# Helical minibinder recognition of a RelE/ParE family toxin

The target was a RelE/ParE family toxin from a type II toxin-antitoxin system of the Terrabacteria group, possibly a single domain of the protein.

Target sequence: MRRVSFCEEARAEFDEALAFYTAERVSLGEAFVAAVESATQRAQRHPESAPVIRGRVRWMHVERFPFSVFYSLVDDSIRVLAVAHERRRPFYWFSRR

The site combined strand residues, including W59 and F70, with two loop segments. One ran from E48 to R54 and carried the nonpolar P51, V52 and I53. The other ran from E86 to F91 and included the basic stretch R87, R88 and R89. The binder was an 85-residue miniprotein that approached this surface mainly through its first two helices.

Starting binder sequence: MSQELADKIFSAMLDYLEFIGEKRGEEAMIKAWRLFLRKLGGNPEAEAIRKAFLDVAAEVDEEDLQEFKEKHSSDDSNVKAVFNQ

Co-folded model of the target and the binder:
Amino acid sequence: MRRVSFCEEARAEFDEALAFYTAERVSLGEAFVAAVESATQRAQRHPESAPVIRGRVRWMHVERFPFSVFYSLVDDSIRVLAVAHERRRPFYWFSRR
Amino acid sequence: MSQELADKIFSAMLDYLEFIGEKRGEEAMIKAWRLFLRKLGGNPEAEAIRKAFLDVAAEVDEEDLQEFKEKHSSDDSNVKAVFNQ
Repeated sequence: MRRVSFCEEARAEFDEALAFYTAERVSLGEAFVAAVESATQRAQRHPESAPVIRGRVRWMHVERFPFSVFYSLVDDSIRVLAVAHERRRPFYWFSRR
Repeated sequence: MSQELADKIFSAMLDYLEFIGEKRGEEAMIKAWRLFLRKLGGNPEAEAIRKAFLDVAAEVDEEDLQEFKEKHSSDDSNVKAVFNQ
């Protein structure tokens, strides 16, 4: 199974969202983690099935949450560039590696 | 089926969002982006991406879409992929 890694900014975004949902309700935080994991697992199984966004970045919706996962394929790995809230400006993560 | 087609249409949608941002401001761009994501529902198929794009454009302003199309002349293969069937 391909390895998944998060860039520093994406890790911070995930951690911040997780903290926000957990403060609302622990089960909501758990659901958010599961939804992000489901998105990354789909990317691991079928990395080329997601639409390409400018260059080599691909997009996966995080089910039931207003978030998207943006990732690239680096060698045999999935590199998550953003865990992006839908209210953020499109492409704000463009320079991330 | 057509990964290349889906990629082209999605890229054209992103160019359209930049056009809307320049013309109507960042709030309008973000609103169009959110609407697109909602209509698409994560469906990666080229036809779903095209439909979501055109539905968003119609909801925003069809004259803007025409202006966008004219600005991105016949040389833009991504934009052509949206409007050629």

Every structure and binding outcome described here came from computation, and none was measured. Each round applied its substitutions to the best design so far and was judged against it.

## Round 1: L37V

L37V was predicted to loosen binding. Binder L37, in helix 2, had rested against target W59, and with valine no reliable bound structure emerged. Valine is shorter and less suited to helices, so it may have failed to reach the indole ring or to support the helix. The starting design was retained.

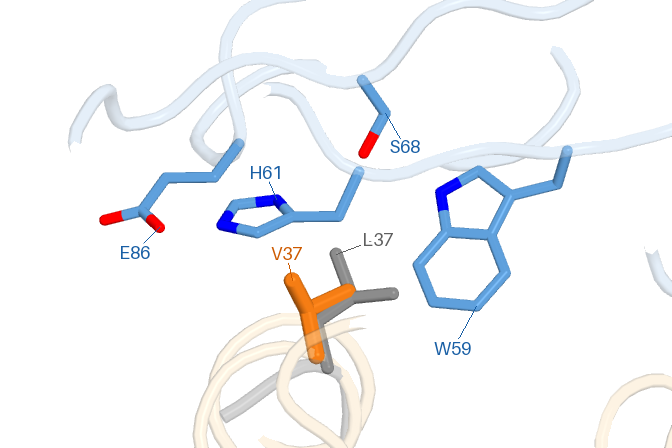
L37V near target W59, H61, S68 and E86, with the old side chain gray, the new one orange and target residues blue. These views use one predicted model apiece and draw its polar contacts as dashes; a bond that most other predictions lack is treated as absent in the text.

## Round 2: M29E + I30V

With M29E + I30V, the complex was expected to form more readily. In helix 2, M29 had packed against target R89 and P90. Glutamate kept the P90 contact and formed a salt bridge with R89, while binder E26 lost its own bridge to that arginine. V30 touched target R87 and R89, as isoleucine had. An acid suits this basic loop, but the bridge had changed hands, and neither substitution was tested alone. Both were carried forward.

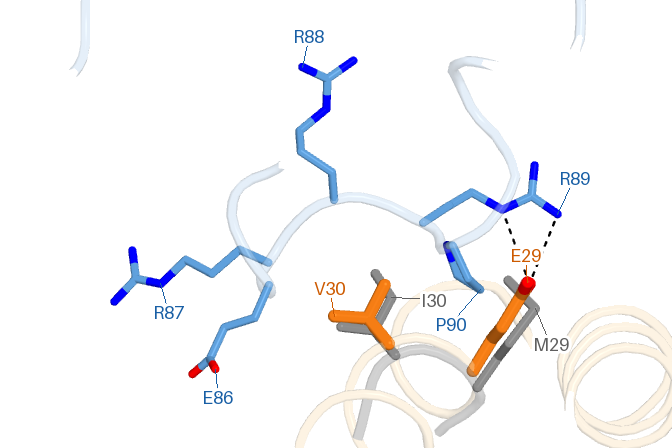
M29E + I30V beside the target loop from E86 to P90.

## Round 3: D7L + E29V

The predicted affinity of the D7L + E29V variant sank far below that of the best design so far. Binder D7, in helix 1, had hydrogen-bonded to the backbone of target V52, and E29 had paired with target R89. The variant could not be placed with confidence. Neither new side chain can make such polar interactions, so either could have been responsible. The pair was discarded.

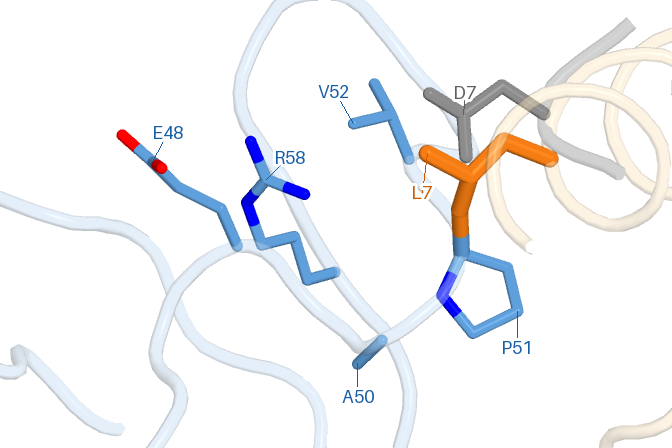
D7L near target E48, A50, P51, V52 and R58.

## Round 4: Q3E + I49L

Q3E + I49L gave a much looser predicted complex. Binder Q3, early in helix 1, had touched target S49 and hydrogen-bonded to the backbone of A50, while I49 in helix 3 had lain against target P51. No dependable pose remained. Glutamate cannot donate a hydrogen bond as glutamine does, and it would bring negative charge near target E48, but the altered shape at position 49 might also have mattered. Neither was kept.

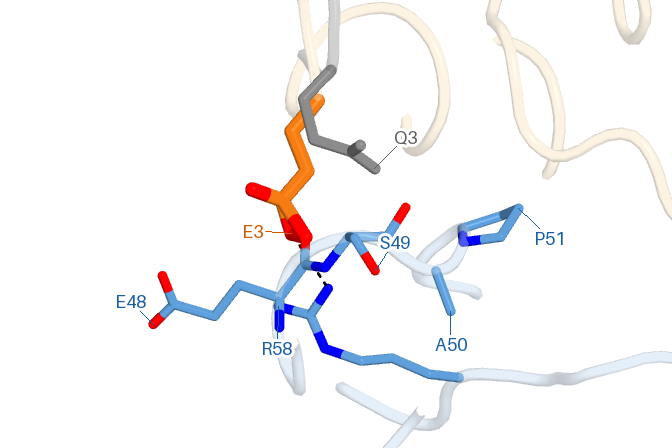
Q3E near target E48, S49, A50, P51 and R58.

## Round 5: D7S

Once the binder carried D7S, the modelled complex formed far more readily. Like aspartate, serine touched target V52 and hydrogen-bonded to its backbone, and it also packed against P51. A small, neutral hydroxyl probably suited this nonpolar loop because it satisfied the backbone without the cost of burying a charge. This variant became the best design so far.

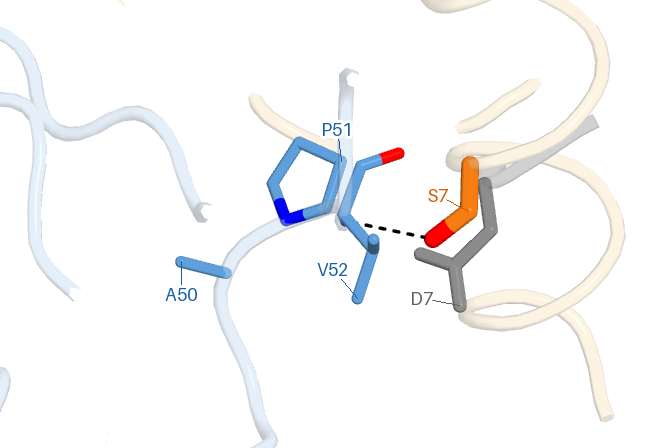
D7S beside target A50, P51 and V52.

## Round 6: L40Y

The computed affinity of the L40Y variant fell far below that of the best design so far. Both leucine and tyrosine at this helix 2 position contacted target W59, but their neighbours differed. Binder W33 gained contact with W59 and lost target F70, and binder L17 lost target P90. The larger ring appeared to have disturbed the surrounding packing, and leucine stayed.

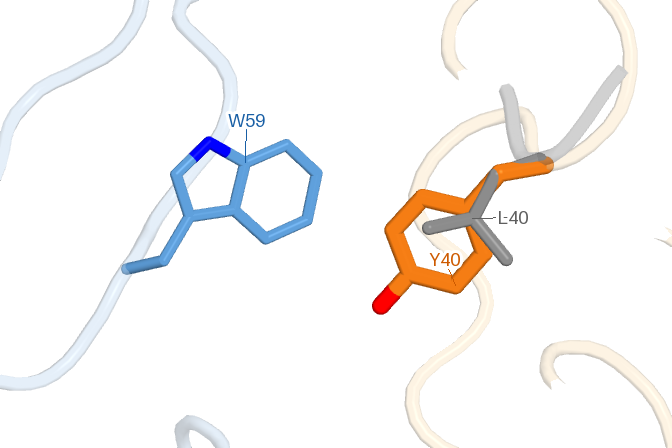
L40Y against target W59.

## Round 7: F10Y + E18P

F10Y + E18P was predicted to bind much more loosely. In helix 1, F10 had nestled among target P51, I53 and W59, and E18 had touched target F91. The variant had no trustworthy pose. Tyrosine would bring a hydroxyl into a nonpolar cluster, and proline tends to break a helix, so both were plausible causes. Both were dropped.

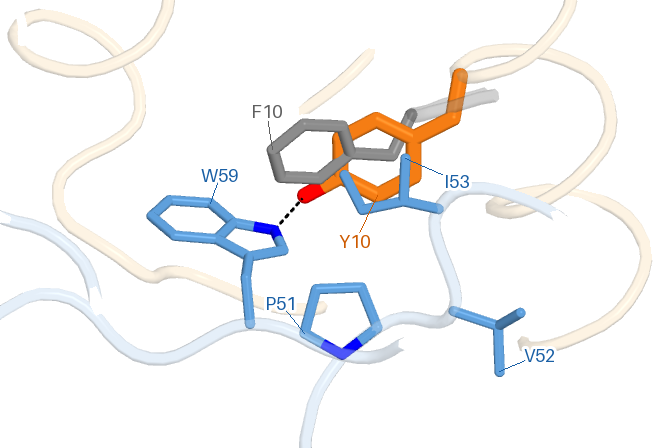
F10Y among target P51, V52, I53 and W59.

## Round 8: P44M

With P44M, the complex was expected to form about as readily as before. Proline, in the binder loop after helix 2, had only grazed target P51, whereas methionine reached S49, A50, P51 and M60. The wider contact brought no evident gain, perhaps because ordering a flexible side chain offset the extra packing. The substitution was not adopted in this round.

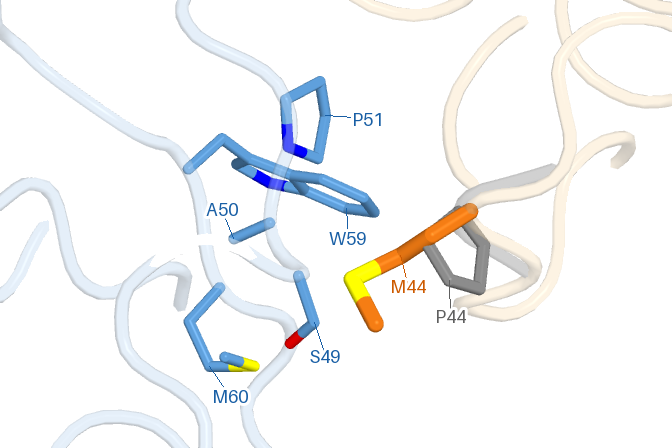
P44M near target S49, A50, P51, W59 and M60.

## Round 9: F10I + E29R

The F10I + E29R variant's predicted affinity dropped steeply. No convincing complex was obtained. Isoleucine offered less surface than binder F10 had presented to target P51, I53 and W59, and arginine placed a positive charge where E29 had paired with target R89. Poorer filling, repulsion or both could explain the result, and the pair was set aside.

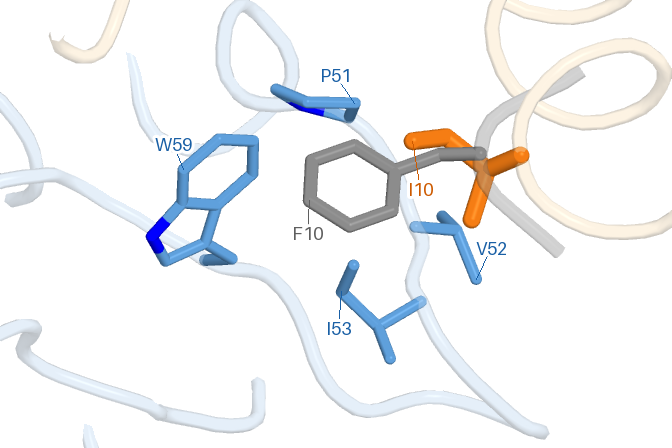
F10I among target P51, V52, I53 and W59.

## Round 10: F10Y + E26R

F10Y + E26R was computed to be far looser than the best design so far. The bound arrangement was again uncertain. Binder E26, in helix 2, had lain against target R89, where another arginine could be repelled. This second setback with tyrosine added to the suspicion that position 10 needed phenylalanine, although each attempt had included another questionable substitution. Neither change was retained.

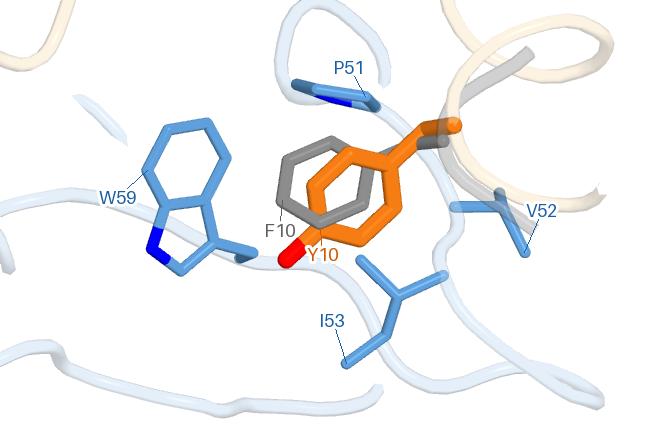
F10Y beside target P51, V52, I53 and W59.

## Round 11: A6E + L14R

After A6E + L14R, the complex was expected to form much less readily. Both sites lay in helix 1, where position 6 only brushed target P51 before and after. L14 had packed against target I53, whereas arginine hydrogen-bonded to that residue's backbone and lay against R54 and F91. Binder D15 lost its salt bridge to R54, and Q3 lost its hydrogen bond to target A50. A positive charge beside R54 probably suited the site poorly, though A6E may have contributed. The pair was rejected.

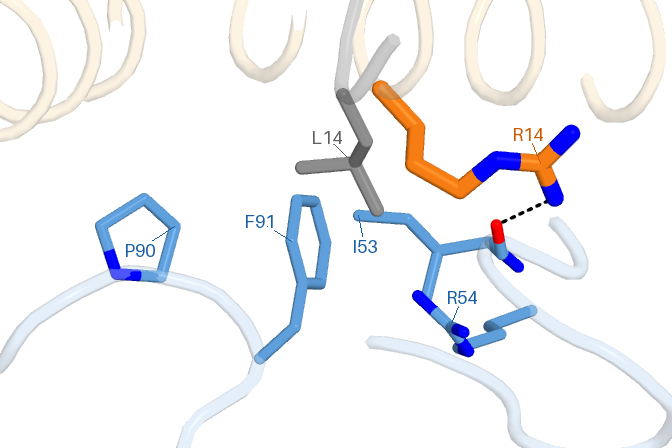
L14R near target I53, R54, P90 and F91.

## Round 12: W33V

The modelled affinity of the W33V variant lay far below that of the best design so far. Binder W33 had reached from helix 2 to target F70 and P90, and without it no credible pose was found. Valine presumably could not fill the space occupied by the broad indole ring. Tryptophan was kept.

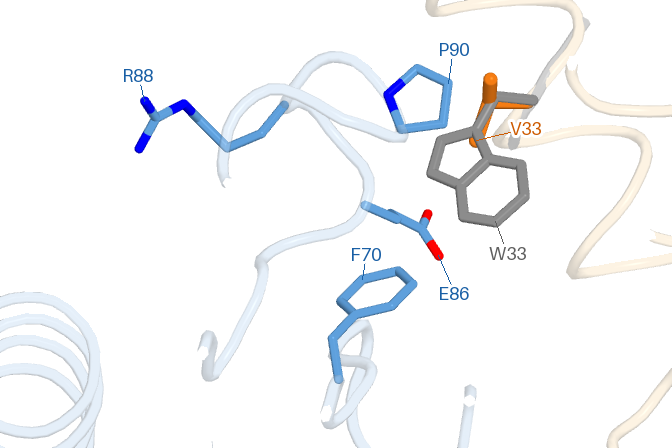
W33V, laid onto the earlier design's pose, near target F70, E86, R88 and P90.

## Round 13: L14M + P44M

L14M + P44M was predicted to tighten binding. M14 kept leucine's contact with target I53 and extended to P90 and F91, joining the two target loops, while M44 packed against A50 and P51. Binder S11 gained a hydrogen bond to the backbone of target V52 and Q3 gained contact with E48, although binder R38 lost a salt bridge to E86.

Because P44M alone had been neutral on the same background, the gain probably came from the flexible, nonpolar M14, by itself or in concert with M44. Both were carried forward.

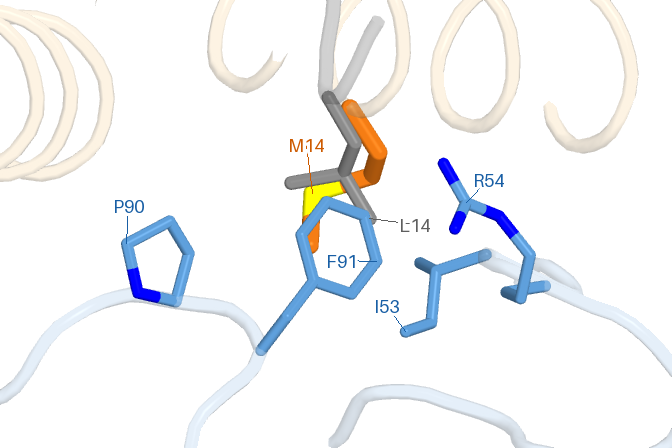
L14M near target I53, R54, P90 and F91.

## Round 14: E29M + V30I

With E29M + V30I, the predicted complex formed about as readily as before. M29 packed against target R89 and P90 without a salt bridge, I30 added R88 to its contacts with R87 and R89, and binder M14 lost P90. This reversal of round 2 suggested that the E29 bridge was dispensable in the newer background. The contacts did not explain why the earlier advantage had faded. E29 and V30 stayed.

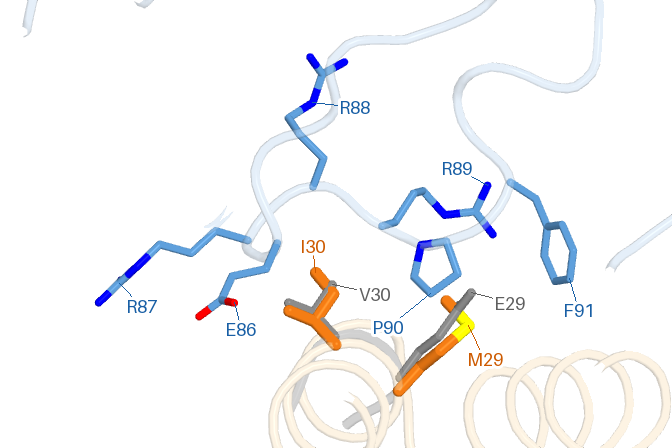
E29M + V30I along the target loop from E86 to F91.

## Round 15: V30I + G42K

The V30I + G42K variant's expected affinity stayed roughly level. I30 again added target R88 to its contacts. In the binder loop, G42 had scarcely reached target W59 and H61, and lysine packed against H61. These extra contacts seemed to add little, and neither substitution was adopted.

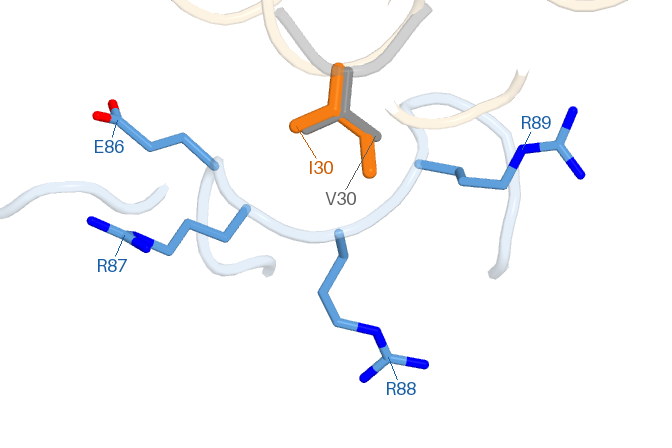
V30I beside target E86, R87, R88 and R89.

## Round 16: R34N

R34N was predicted to weaken binding. Binder R34, in helix 2, had packed against target E86 and R87, forming a salt bridge with the former despite the latter's like charge. Asparagine touched and hydrogen-bonded to E86 but no longer reached R87. Binder L37 gained contact with E86, R38 came close to the like-charged R87, and M14 lost P90. The short, polar side chain probably covered the loop less well, and arginine was retained.

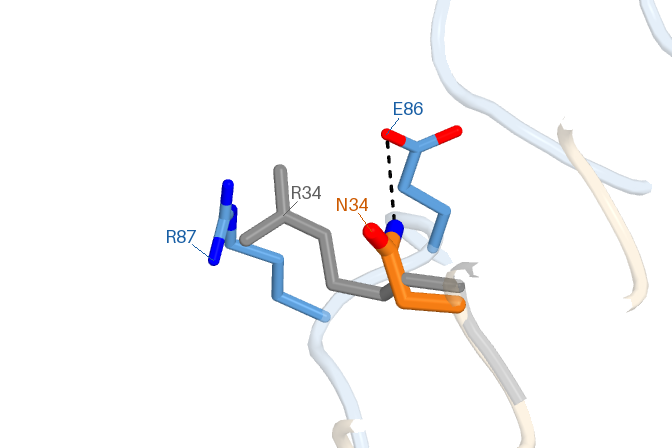
R34N beside target E86 and R87.

## Round 17: R34I

With R34I, the complex was expected to form about as readily as before. Isoleucine packed against both target E86 and R87, and binder R38 took up the salt bridge to E86. Together with the asparagine result, this suggested that position 34 needed no charge if packing was preserved, at least when a neighbour could pair with E86. The best design so far was unchanged.

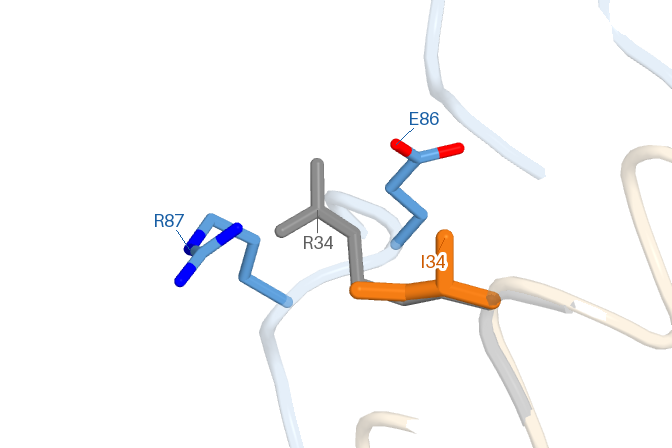
R34I beside target E86 and R87.

## Round 18: F10P + R34K

The F10P + R34K variant's computed affinity sank sharply. No reliable pose was available. Proline removed the ring that had met target P51, I53 and W59 and probably distorted helix 1, whereas lysine preserved the charge facing target E86. F10P was the likelier cause, though it was not isolated. Both were discarded.

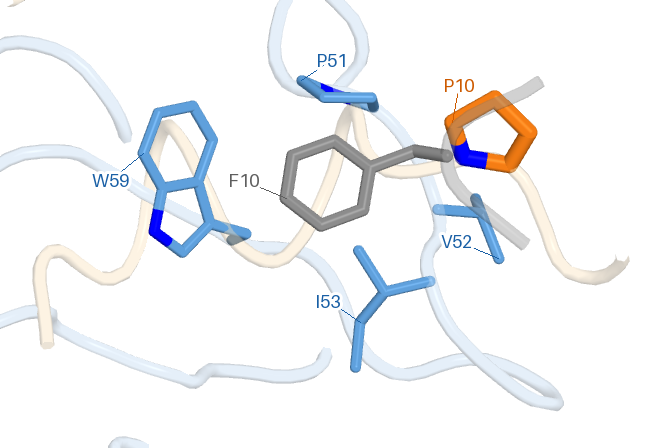
F10P, laid onto the earlier design's pose, near target P51, V52, I53 and W59.

## Round 19: S11N + R34W

S11N + R34W gave far looser predicted binding. Binder S11 had hydrogen-bonded to the backbones of target V52 and I53, while asparagine bonded to those of V52 and R54 and packed against I53. W34 touched target E86 and R87 without a salt bridge. Binder L37 gained E86, M44 gained W59 and M60, and M14 lost P90. Either larger side chain might have strained the fit, but the contacts did not account for so great a decline. Neither was kept.

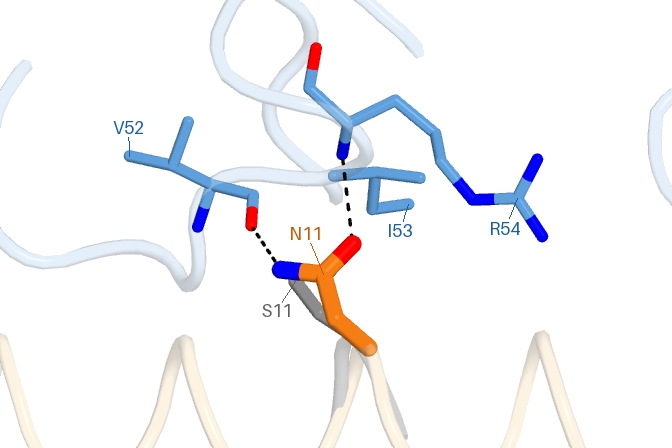
S11N beside target V52, I53 and R54.

## The resulting design

The best design overall came from round 13 and carried D7S + L14M + M29E + I30V + P44M. It had a confidently modelled interface and was predicted to bind far better than the starting design.

Final binder sequence: MSQELASKIFSAMMDYLEFIGEKRGEEAEVKAWRLFLRKLGGNMEAEAIRKAFLDVAAEVDEEDLQEFKEKHSSDDSNVKAVFNQ

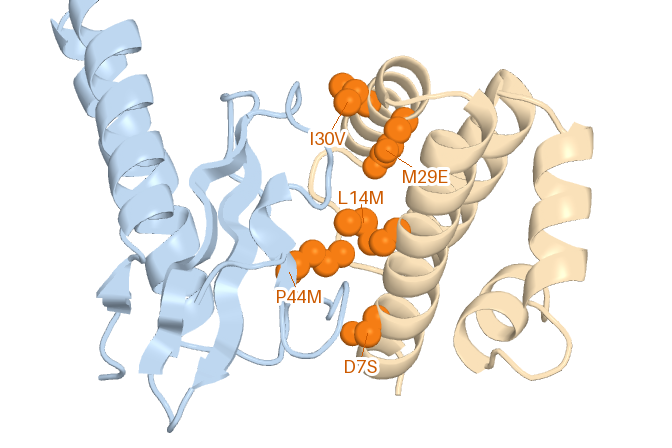
The whole final complex, with the target pale blue, the binder pale orange and side chains that differ from the start as orange spheres.

## What this target wants from a binder

The predictions favored a closely fitted nonpolar core. Binder W33 covered target F70 and P90, and leucines at 37 and 40 met W59. Valine at 33 or 37 and tyrosine at 40 each lowered predicted binding. Methionine at 14 spanned target I53, P90 and F91. F10 sat among P51, I53 and W59, and every variant lacking it fared much worse, though always with a second substitution.

Along the target backbone from E48 to I53, the models favored neutral hydrogen-bonding residues: glutamine at binder position 3 and serines at 7 and 11. Serine at 7 was the best-supported single gain. Acids at 15 and 18 paired with target R54, and E26 and E29 faced R89, although methionine could serve at 29. Position 30 accepted valine or isoleucine, position 34 arginine or isoleucine but less readily asparagine, and extra contacts from 42 and 44 offered little evident benefit.

The predictions argued against resizing the residues at 33, 37 and 40. On the less direct evidence of paired substitutions, they also argued against prolines within helix 1 and against positive charges facing target R54 or R89.